# Reworking a minibinder against a polyketide cyclase

A tryptophan sits among leucines and a phenylalanine on one helix of a polyketide cyclase from a Deltaproteobacteria bacterium. Together with nearby loops and strands, that greasy stretch formed the target site for a 70-residue, two-helix minibinder.

Target sequence: MSFSDYHFTTHWKIQAAPEAIYRVLKDGHRYQEWWKPAYVRTEKIGEKKVRALVRALLPYTLKFTTELIREQPPRELELRSTGELEGRGLWVLTPDEGATDVHFYWDVRANKRLLRWLSFLLKPVFKRNHDWVMRQGEPLLQEEVRRRGG

Starting binder: GLEDLSDKQMEEFLERQEKAAEKIFKEIVAELKAKGISIASKEGKKYFRKEFIKRMAKALKKIHKEVAAQ

The predicted pose of the binder on its target:
Amino acid sequence: MSFSDYHFTTHWKIQAAPEAIYRVLKDGHRYQEWWKPAYVRTEKIGEKKVRALVRALLPYTLKFTTELIREQPPRELELRSTGELEGRGLWVLTPDEGATDVHFYWDVRANKRLLRWLSFLLKPVFKRNHDWVMRQGEPLLQEEVRRRGG
Amino acid sequence: GLEDLSDKQMEEFLERQEKAAEKIFKEIVAELKAKGISIASKEGKKYFRKEFIKRMAKALKKIHKEVAAQ
């Protein structure tokens, strides 16, 4: 088991239909518009590819590219990550009495020497940073869905 | 805070932050080596954590000031 292999699960509850949430999550190039300050820049570099610069509380950034590799609207959205985080992400949206349970599964290897060193020495650095990013995302996603009329 | 930086200033700050982290990491590693202390040991990790946090806080304050002045 490598200190660089990470398996995160996140659960959000969003007051909106899965279709409205799915549209926001699929627009990865717009994360810089609403998921600040964590998503510093997102740039569309292909039909299904987005380059991201992400920051957190600790002194490193993560530069990675996501590619939409499977889409099953409005329930599942799977992405492949390459660059400083390599692996897979999966959004799963389950309706629940007028709201939606949103689960995100993030299975990645950190391909960044500094992060590997810091994670080994300052455990649990990457988990803390990831948790901070995801805690920011829930209310911001709720706001963005409302802003888009959902 | 960082929220008062433009997008361009923010990217400059983040780039300099990371370079500072790498430099400080290497400095602490060299110090532990000179002391004959393994960085993987309990003592080495404790020293690294203390010094890294301290030096990074100082560096980030300086970087923020310089980037914000641009």

Every structure and outcome here was computed, so the effects are plausible predictions that no experiment has checked. A script chose the swaps, all in the binder. Each mutant was built from and compared with the best design so far, called the working design. Swaps came in pairs, so neither partner could take sole credit or blame.

## Glutamine 17 to arginine, glutamate 18 to lysine

With Arg17 and Lys18, the complex was predicted to form less readily. In the binder's first helix, Gln17 had rested on target Pro59, while Glu18 hydrogen-bonded to target Thr61 and formed a salt bridge with target Lys112. The mutant had no reliable placement, but added positive charge near that lysine was a plausible problem. The starting binder remained the working design.

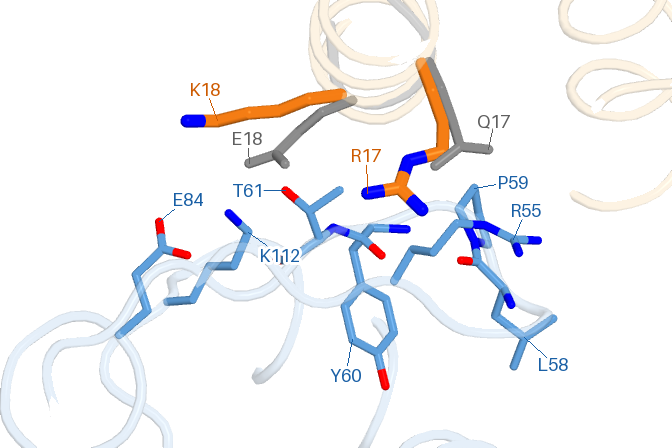
Gln17 to arginine and Glu18 to lysine, overlaid on the earlier pose near target Pro59, Thr61 and Lys112, with old side chains gray, new ones orange and target residues blue. Dashes in these pictures mark polar contacts in a single prediction; only those that persist from model to model count as bonds in the text.

## Glutamate 11 to tryptophan, lysine 45 to tryptophan

According to the prediction, these swaps made the binder far worse at holding the target. Glu11 had paired with Arg41 on a target strand, and Lys45, in the second helix, had leaned on target Phe120. Bulky, neutral rings may have fitted poorly, though the pose was too uncertain to tell. Neither was kept.

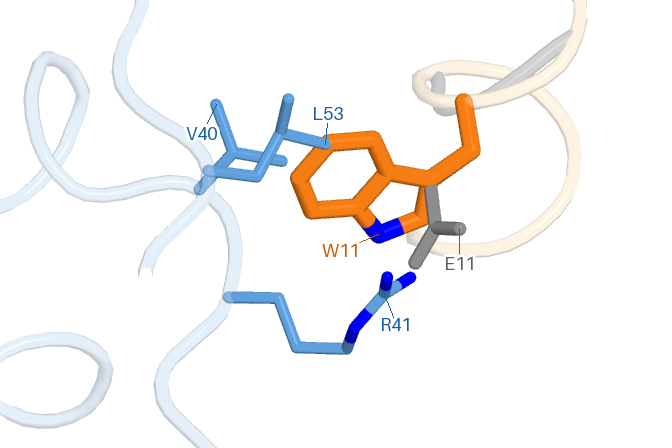
Glu11 to tryptophan, overlaid on the earlier pose by target Val40, Arg41 and Leu53.

## Glutamate 18 to valine, phenylalanine 48 to asparagine

The model suggested that this pair left affinity much lower, and it was dropped. Binder Phe48 had nestled against target Leu118, Leu121 and Leu122, an oily surface ill suited to a small polar amide. Valine, meanwhile, could not replace Glu18's salt bridge. No dependable pose emerged to confirm either explanation.

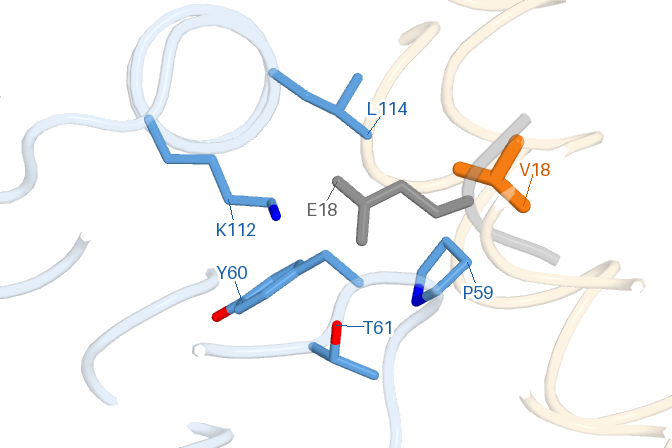
Glu18 to valine, overlaid on the earlier pose by target Thr61, Lys112 and Leu114.

## Glutamine 17 to asparagine, lysine 45 to alanine

This mutant brought a large predicted loss of affinity and was discarded. Both swaps shortened side chains, perhaps putting target Pro59 and Phe120 out of reach, although the new contacts could not be established.

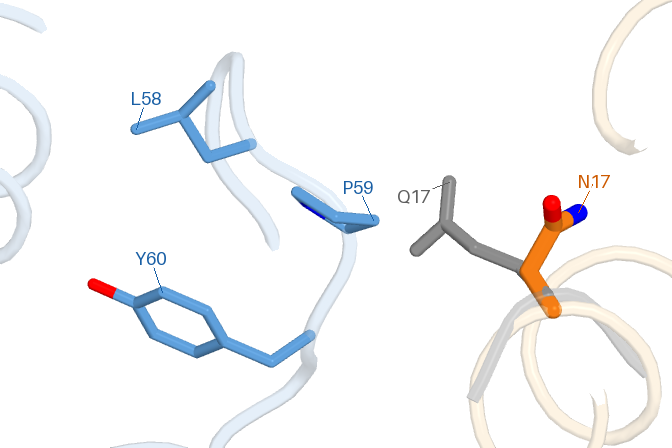
Gln17 to asparagine, overlaid on the earlier pose by target Leu58, Pro59 and Tyr60.

## Leucine 2 to arginine, glutamate 18 to phenylalanine

With these swaps, the complex was expected to form far less readily. Binder Leu2, in the opening loop, had only grazed target Arg55, and arginine risked repulsion there. Phenylalanine removed the charge that had complemented target Lys112. The placement was uncertain, and the working design stood.

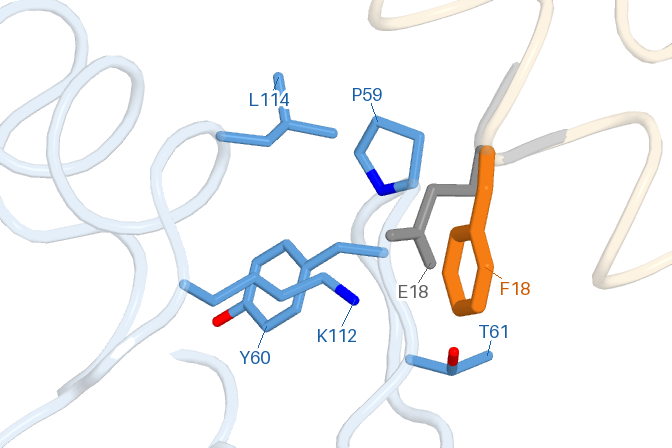
Glu18 to phenylalanine, overlaid on the earlier pose by target Thr61, Lys112 and Leu114.

## Glutamate 22 to aspartate, phenylalanine 25 to histidine

The prediction made this mutant much worse at gripping the target, so it was set aside. Binder Glu22 had touched target Leu114, and binder Phe25 had covered target Trp117 and Leu121. Shorter or more polar replacements probably suited that greasy helix less, but no trustworthy pose showed how.

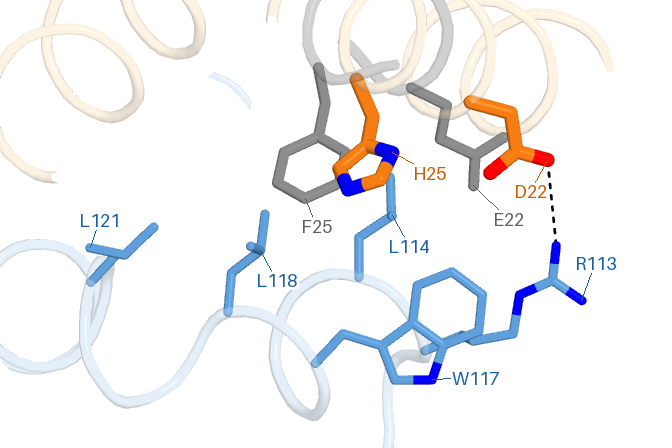
Phe25 to histidine and Glu22 to aspartate, by target Leu114, Trp117 and Leu121.

## Phenylalanine 25 to glycine, phenylalanine 52 to tyrosine

Modelled affinity fell with this pair, and neither swap stayed. Glycine removed the side chain facing target Trp117 and could loosen the binder's helix. Tyrosine added a hydroxyl where Phe52 had met the target's nonpolar Pro59, Leu118 and Leu122. With the pose unresolved, both explanations remained tentative.

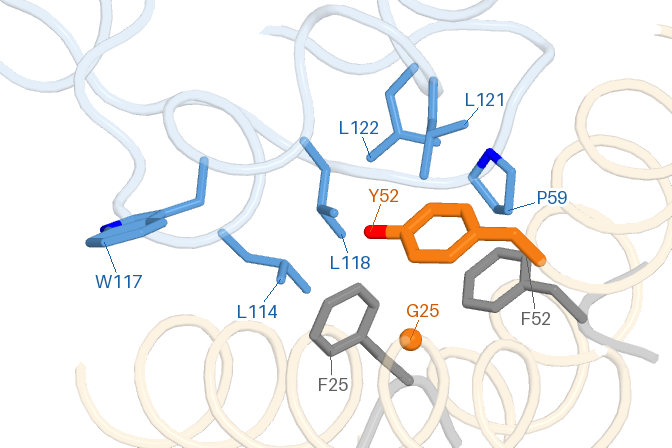
Phe52 to tyrosine and Phe25 to glycine, by target Pro59, Trp117, Leu118 and Leu122.

## Glutamate 22 to leucine, phenylalanine 52 to leucine

The double-leucine mutant showed a predicted affinity loss. Binder Leu22 still lay against target Leu114, but binder Leu52 merely brushed target Leu118, giving up the ring's contacts with target Pro59 and Leu122. Binder Phe48 also lost target Leu118. Leucine seemed too small for position 52, and the pair was dropped.

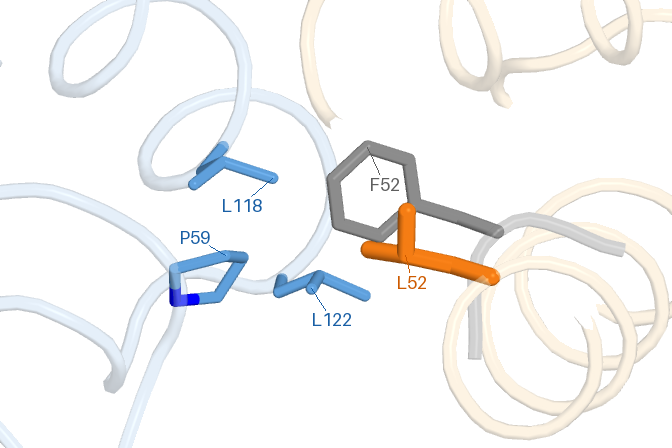
Phe52 to leucine, by target Pro59, Leu118 and Leu122.

## Glutamine 17 to phenylalanine, phenylalanine 25 to tryptophan

Given these swaps, the complex was predicted to form much less readily. Larger side chains might have crowded target Pro59 at binder position 17 and target Trp117 at position 25, but the model could not place the mutant reliably. The working design was unchanged.

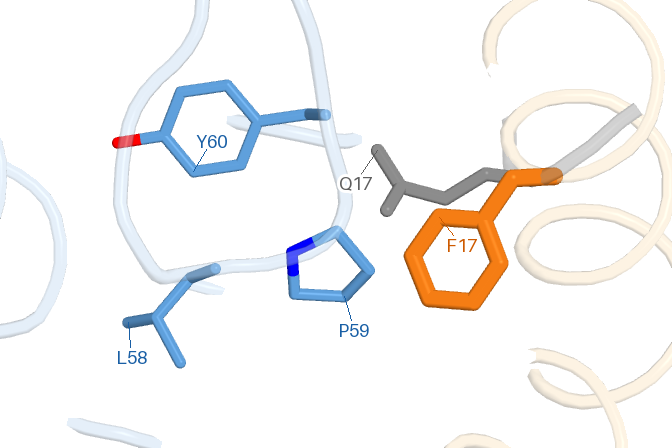
Gln17 to phenylalanine, overlaid on the earlier pose by target Leu58, Pro59 and Tyr60.

## Methionine 10 to isoleucine, arginine 49 to alanine

According to the prediction, this pair made the binder far better at holding the target. Met10, in the first helix, had only skimmed target Val40 and Arg55, whereas Ile10 settled on target Leu53, a natural partner for a branched hydrocarbon. Ala49 gave up most of the arginine's contact with target Leu122.

The binder also shifted. Its Leu2 now lay against target Val40 and Thr61, its Leu5 made a backbone hydrogen bond to target Arg41, and its Gln17 hydrogen-bonded to the backbone of target Thr61. Binder Asp7 lost its salt bridge to target Lys36, and binder Glu11 left target Arg41 and Leu53. The new seating apparently outweighed those losses, and this mutant became the working design.

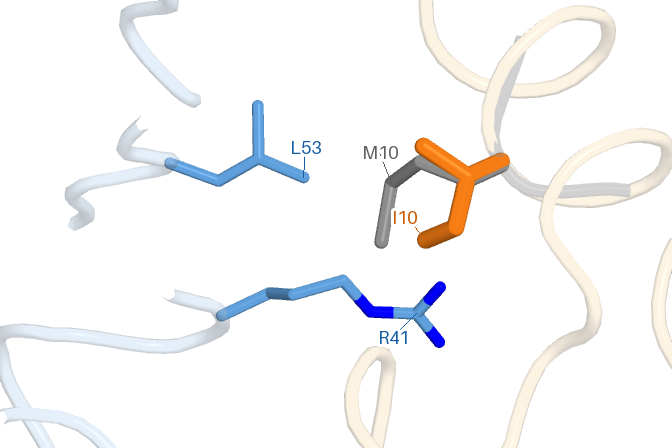
Met10 to isoleucine by target Arg41 and Leu53, with the old binder overlaid on the new pose.

## Glutamate 3 to alanine, phenylalanine 25 to glycine

The model suggested that these swaps left affinity far lower. Binder Ala3 gained a backbone hydrogen bond to target Arg41, which Glu3 had only grazed. But where Phe25 had spanned target Leu114, Trp117 and Leu121, glycine scarcely reached the tryptophan. Binder Glu18 also lost its salt bridge, and binder Leu2 left target Val40. The new bond seemed poor compensation, and neither swap was kept.

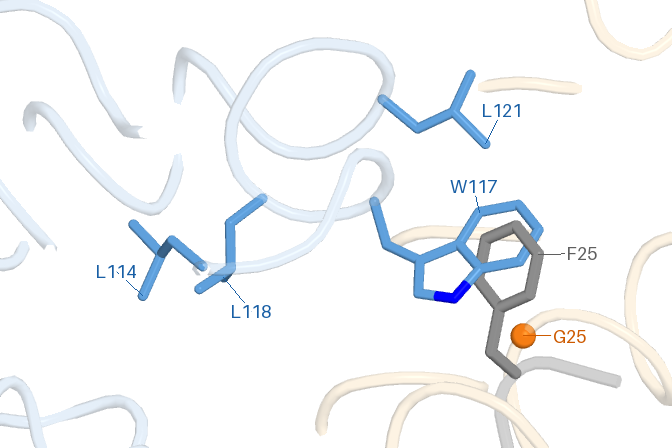
Phe25 to glycine, by target Leu114, Trp117 and Leu121.

## Glutamate 3 to aspartate, glutamine 17 to isoleucine

A steep predicted affinity loss ruled this mutant out. Binder Glu3 had hardly engaged the target, but Gln17 had rested on target Tyr60 and Thr61 and bonded to the latter's backbone. Isoleucine's side chain could not make that bond, a possible cause, though the pose was uncertain.

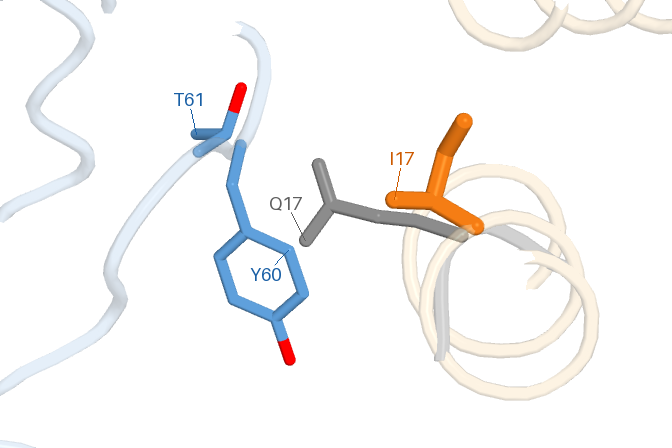
Gln17 to isoleucine, overlaid on the earlier pose by target Tyr60 and Thr61.

## Leucine 2 to valine, alanine 49 to glutamine

With these swaps, the complex was expected to form about as readily as before. The shorter binder Val2 kept target Val40 but lost target Thr61. Binder Gln49 reached target Leu122 and Val125, and binder Phe52 picked up target Leu58. Gains and losses may have cancelled, and the working design stayed as it was.

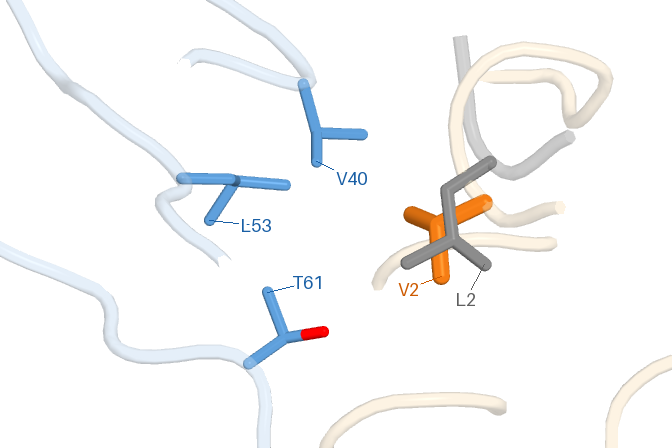
Leu2 to valine, by target Val40, Leu53 and Thr61.

## Lysine 45 to glutamine, isoleucine 53 to glycine

The prediction left this mutant far worse at holding on, and it was discarded. Binder Gln45 lost target Phe120 and only brushed target Leu121. Binder Ile53 had covered Leu58 and Pro59 in the target's loop, where glycine made no lasting contact. The binder shifted, regaining Glu11's salt bridge but losing its Leu2 and Leu5 contacts, apparently a poor trade.

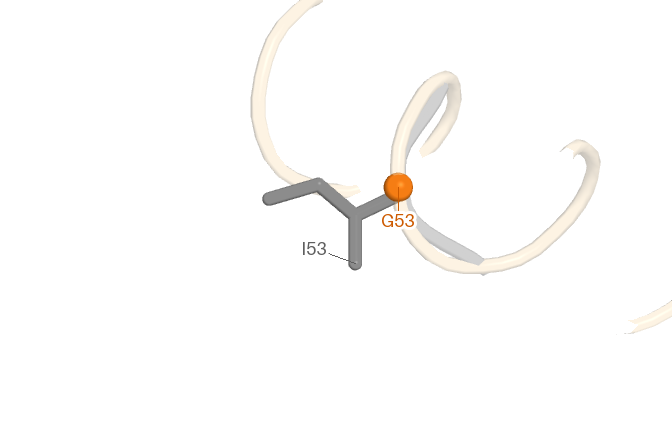
Ile53 to glycine, with the old binder overlaid on the new pose.

## Phenylalanine 13 to tyrosine, phenylalanine 25 to leucine

The model suggested that this pair raised affinity. Binder Tyr13, like the phenylalanine before it, stayed at the fringe, lightly touching target Thr61 and now Arg55. Binder Leu25 kept target Trp117 but released Leu114 and Leu121, while binder Ala21 and Glu22 closed onto target Leu114. A smaller, still greasy side chain may have let the helices sit more snugly. Both swaps entered the working design.

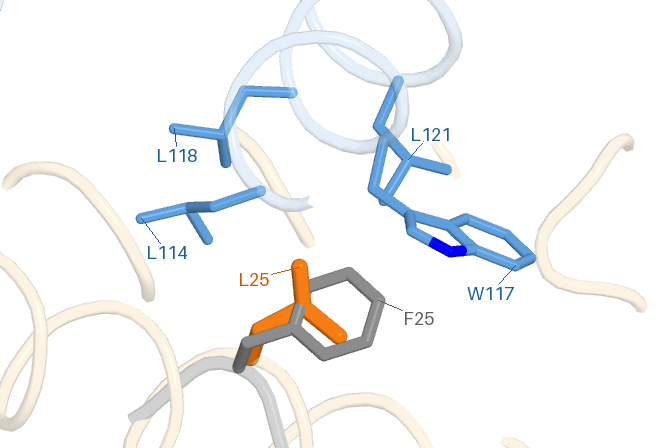
Phe25 to leucine, by target Leu114, Trp117 and Leu121.

## Glutamine 17 to histidine, glutamate 18 to leucine

This mutant carried a large predicted affinity loss and was dropped. Leucine could not form the salt bridge with target Lys112, and histidine may have lacked the geometry to bond with target Thr61's backbone. No reliable pose was available to check.

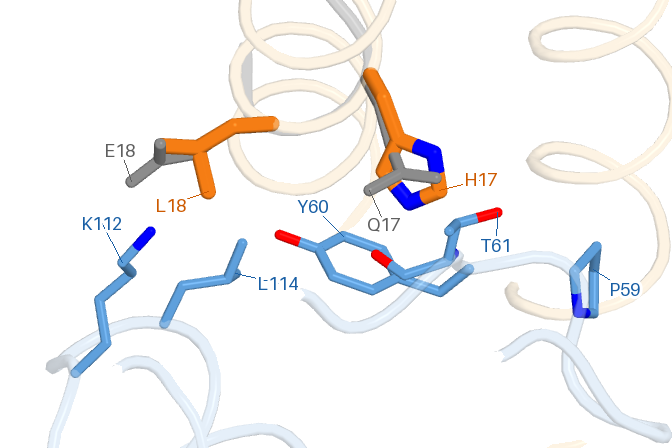
Gln17 to histidine and Glu18 to leucine, overlaid on the earlier pose by target Tyr60, Thr61 and Lys112.

## Glutamine 17 to lysine, isoleucine 39 to methionine

With Lys17 and Met39, the complex was predicted to form far less readily. Lysine replaced the neutral amide beside target Thr61 with a charge, and flexible methionine replaced the binder loop residue resting on target Leu121. The uncertain pose left the cause open, and neither swap was kept.

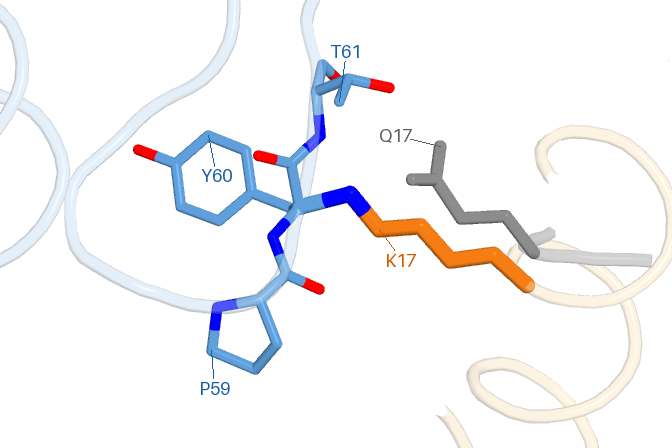
Gln17 to lysine, by target Pro59, Tyr60 and Thr61.

## Leucine 5 to alanine, isoleucine 53 to tryptophan

According to the prediction, these swaps made the binder much worse at holding the target. Binder Trp53 kept target Leu58 and Pro59 and added Leu122, but the binder moved. Its Ala5 lacked the backbone bond to target Arg41, its Leu2 came away, and its Glu11 replaced Asp7 as that arginine's partner. Extra bulk or the trimmed loop residue may have unseated it, and the pair was dropped.

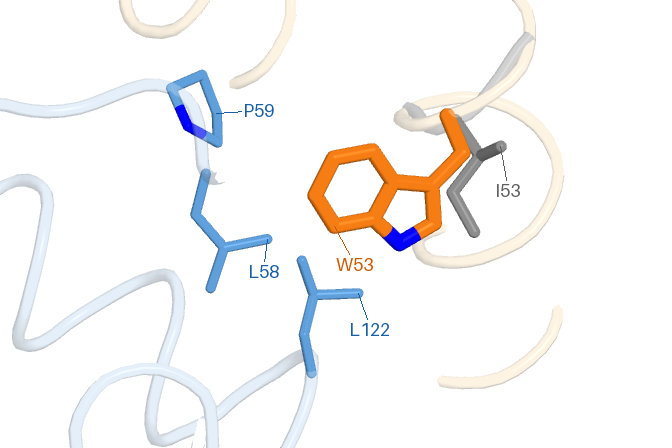
Ile53 to tryptophan by target Leu58, Pro59 and Leu122, with the old binder overlaid on the new pose.

## The final design

The best design carried methionine 10 to isoleucine, phenylalanine 13 to tyrosine, phenylalanine 25 to leucine and arginine 49 to alanine. It was predicted to bind far better than the start, with a confidently modelled interface.

Final binder: GLEDLSDKQIEEYLERQEKAAEKILKEIVAELKAKGISIASKEGKKYFAKEFIKRMAKALKKIHKEVAAQ

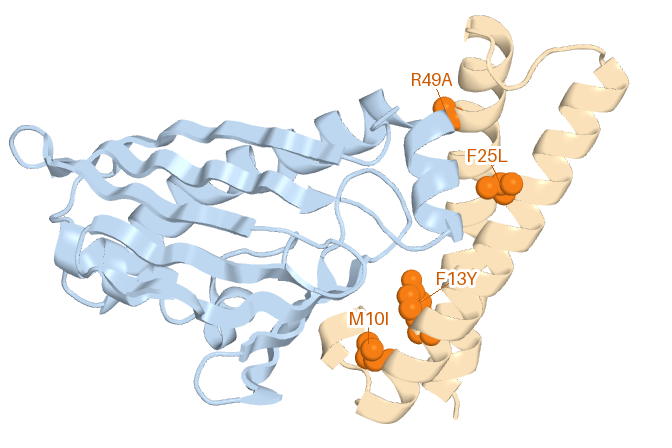
The final complex, with the target pale blue, the binder pale orange and side chains that differ from the start as orange spheres.

## What this target wants

On the target's greasy helix, the predictions favored phenylalanines at binder positions 48 and 52 against Leu118 and Leu122, and a medium hydrophobe at 25 against Trp117. Binder Ile39 covered target Leu121, and binder Lys45 leaned on target Phe120. In the target's loop, Leu58 and Pro59 suited an isoleucine at binder position 53.

The favored polar residues were binder Gln17, bonded to target Thr61's backbone, and binder Glu18, paired with target Lys112. Every mutant altering either fared worse, though always with a second swap present.

Along the target's strands, the predictions favored binder Ile10 on Leu53, a small or medium hydrophobe at position 2 on Val40, and binder Asp7 and the Leu5 backbone engaging Arg41. They argued against glycine or tryptophan at binder positions 25 and 53, polar groups at 48 and 52, a smaller side chain at 52, and giving up the negative charge at 18.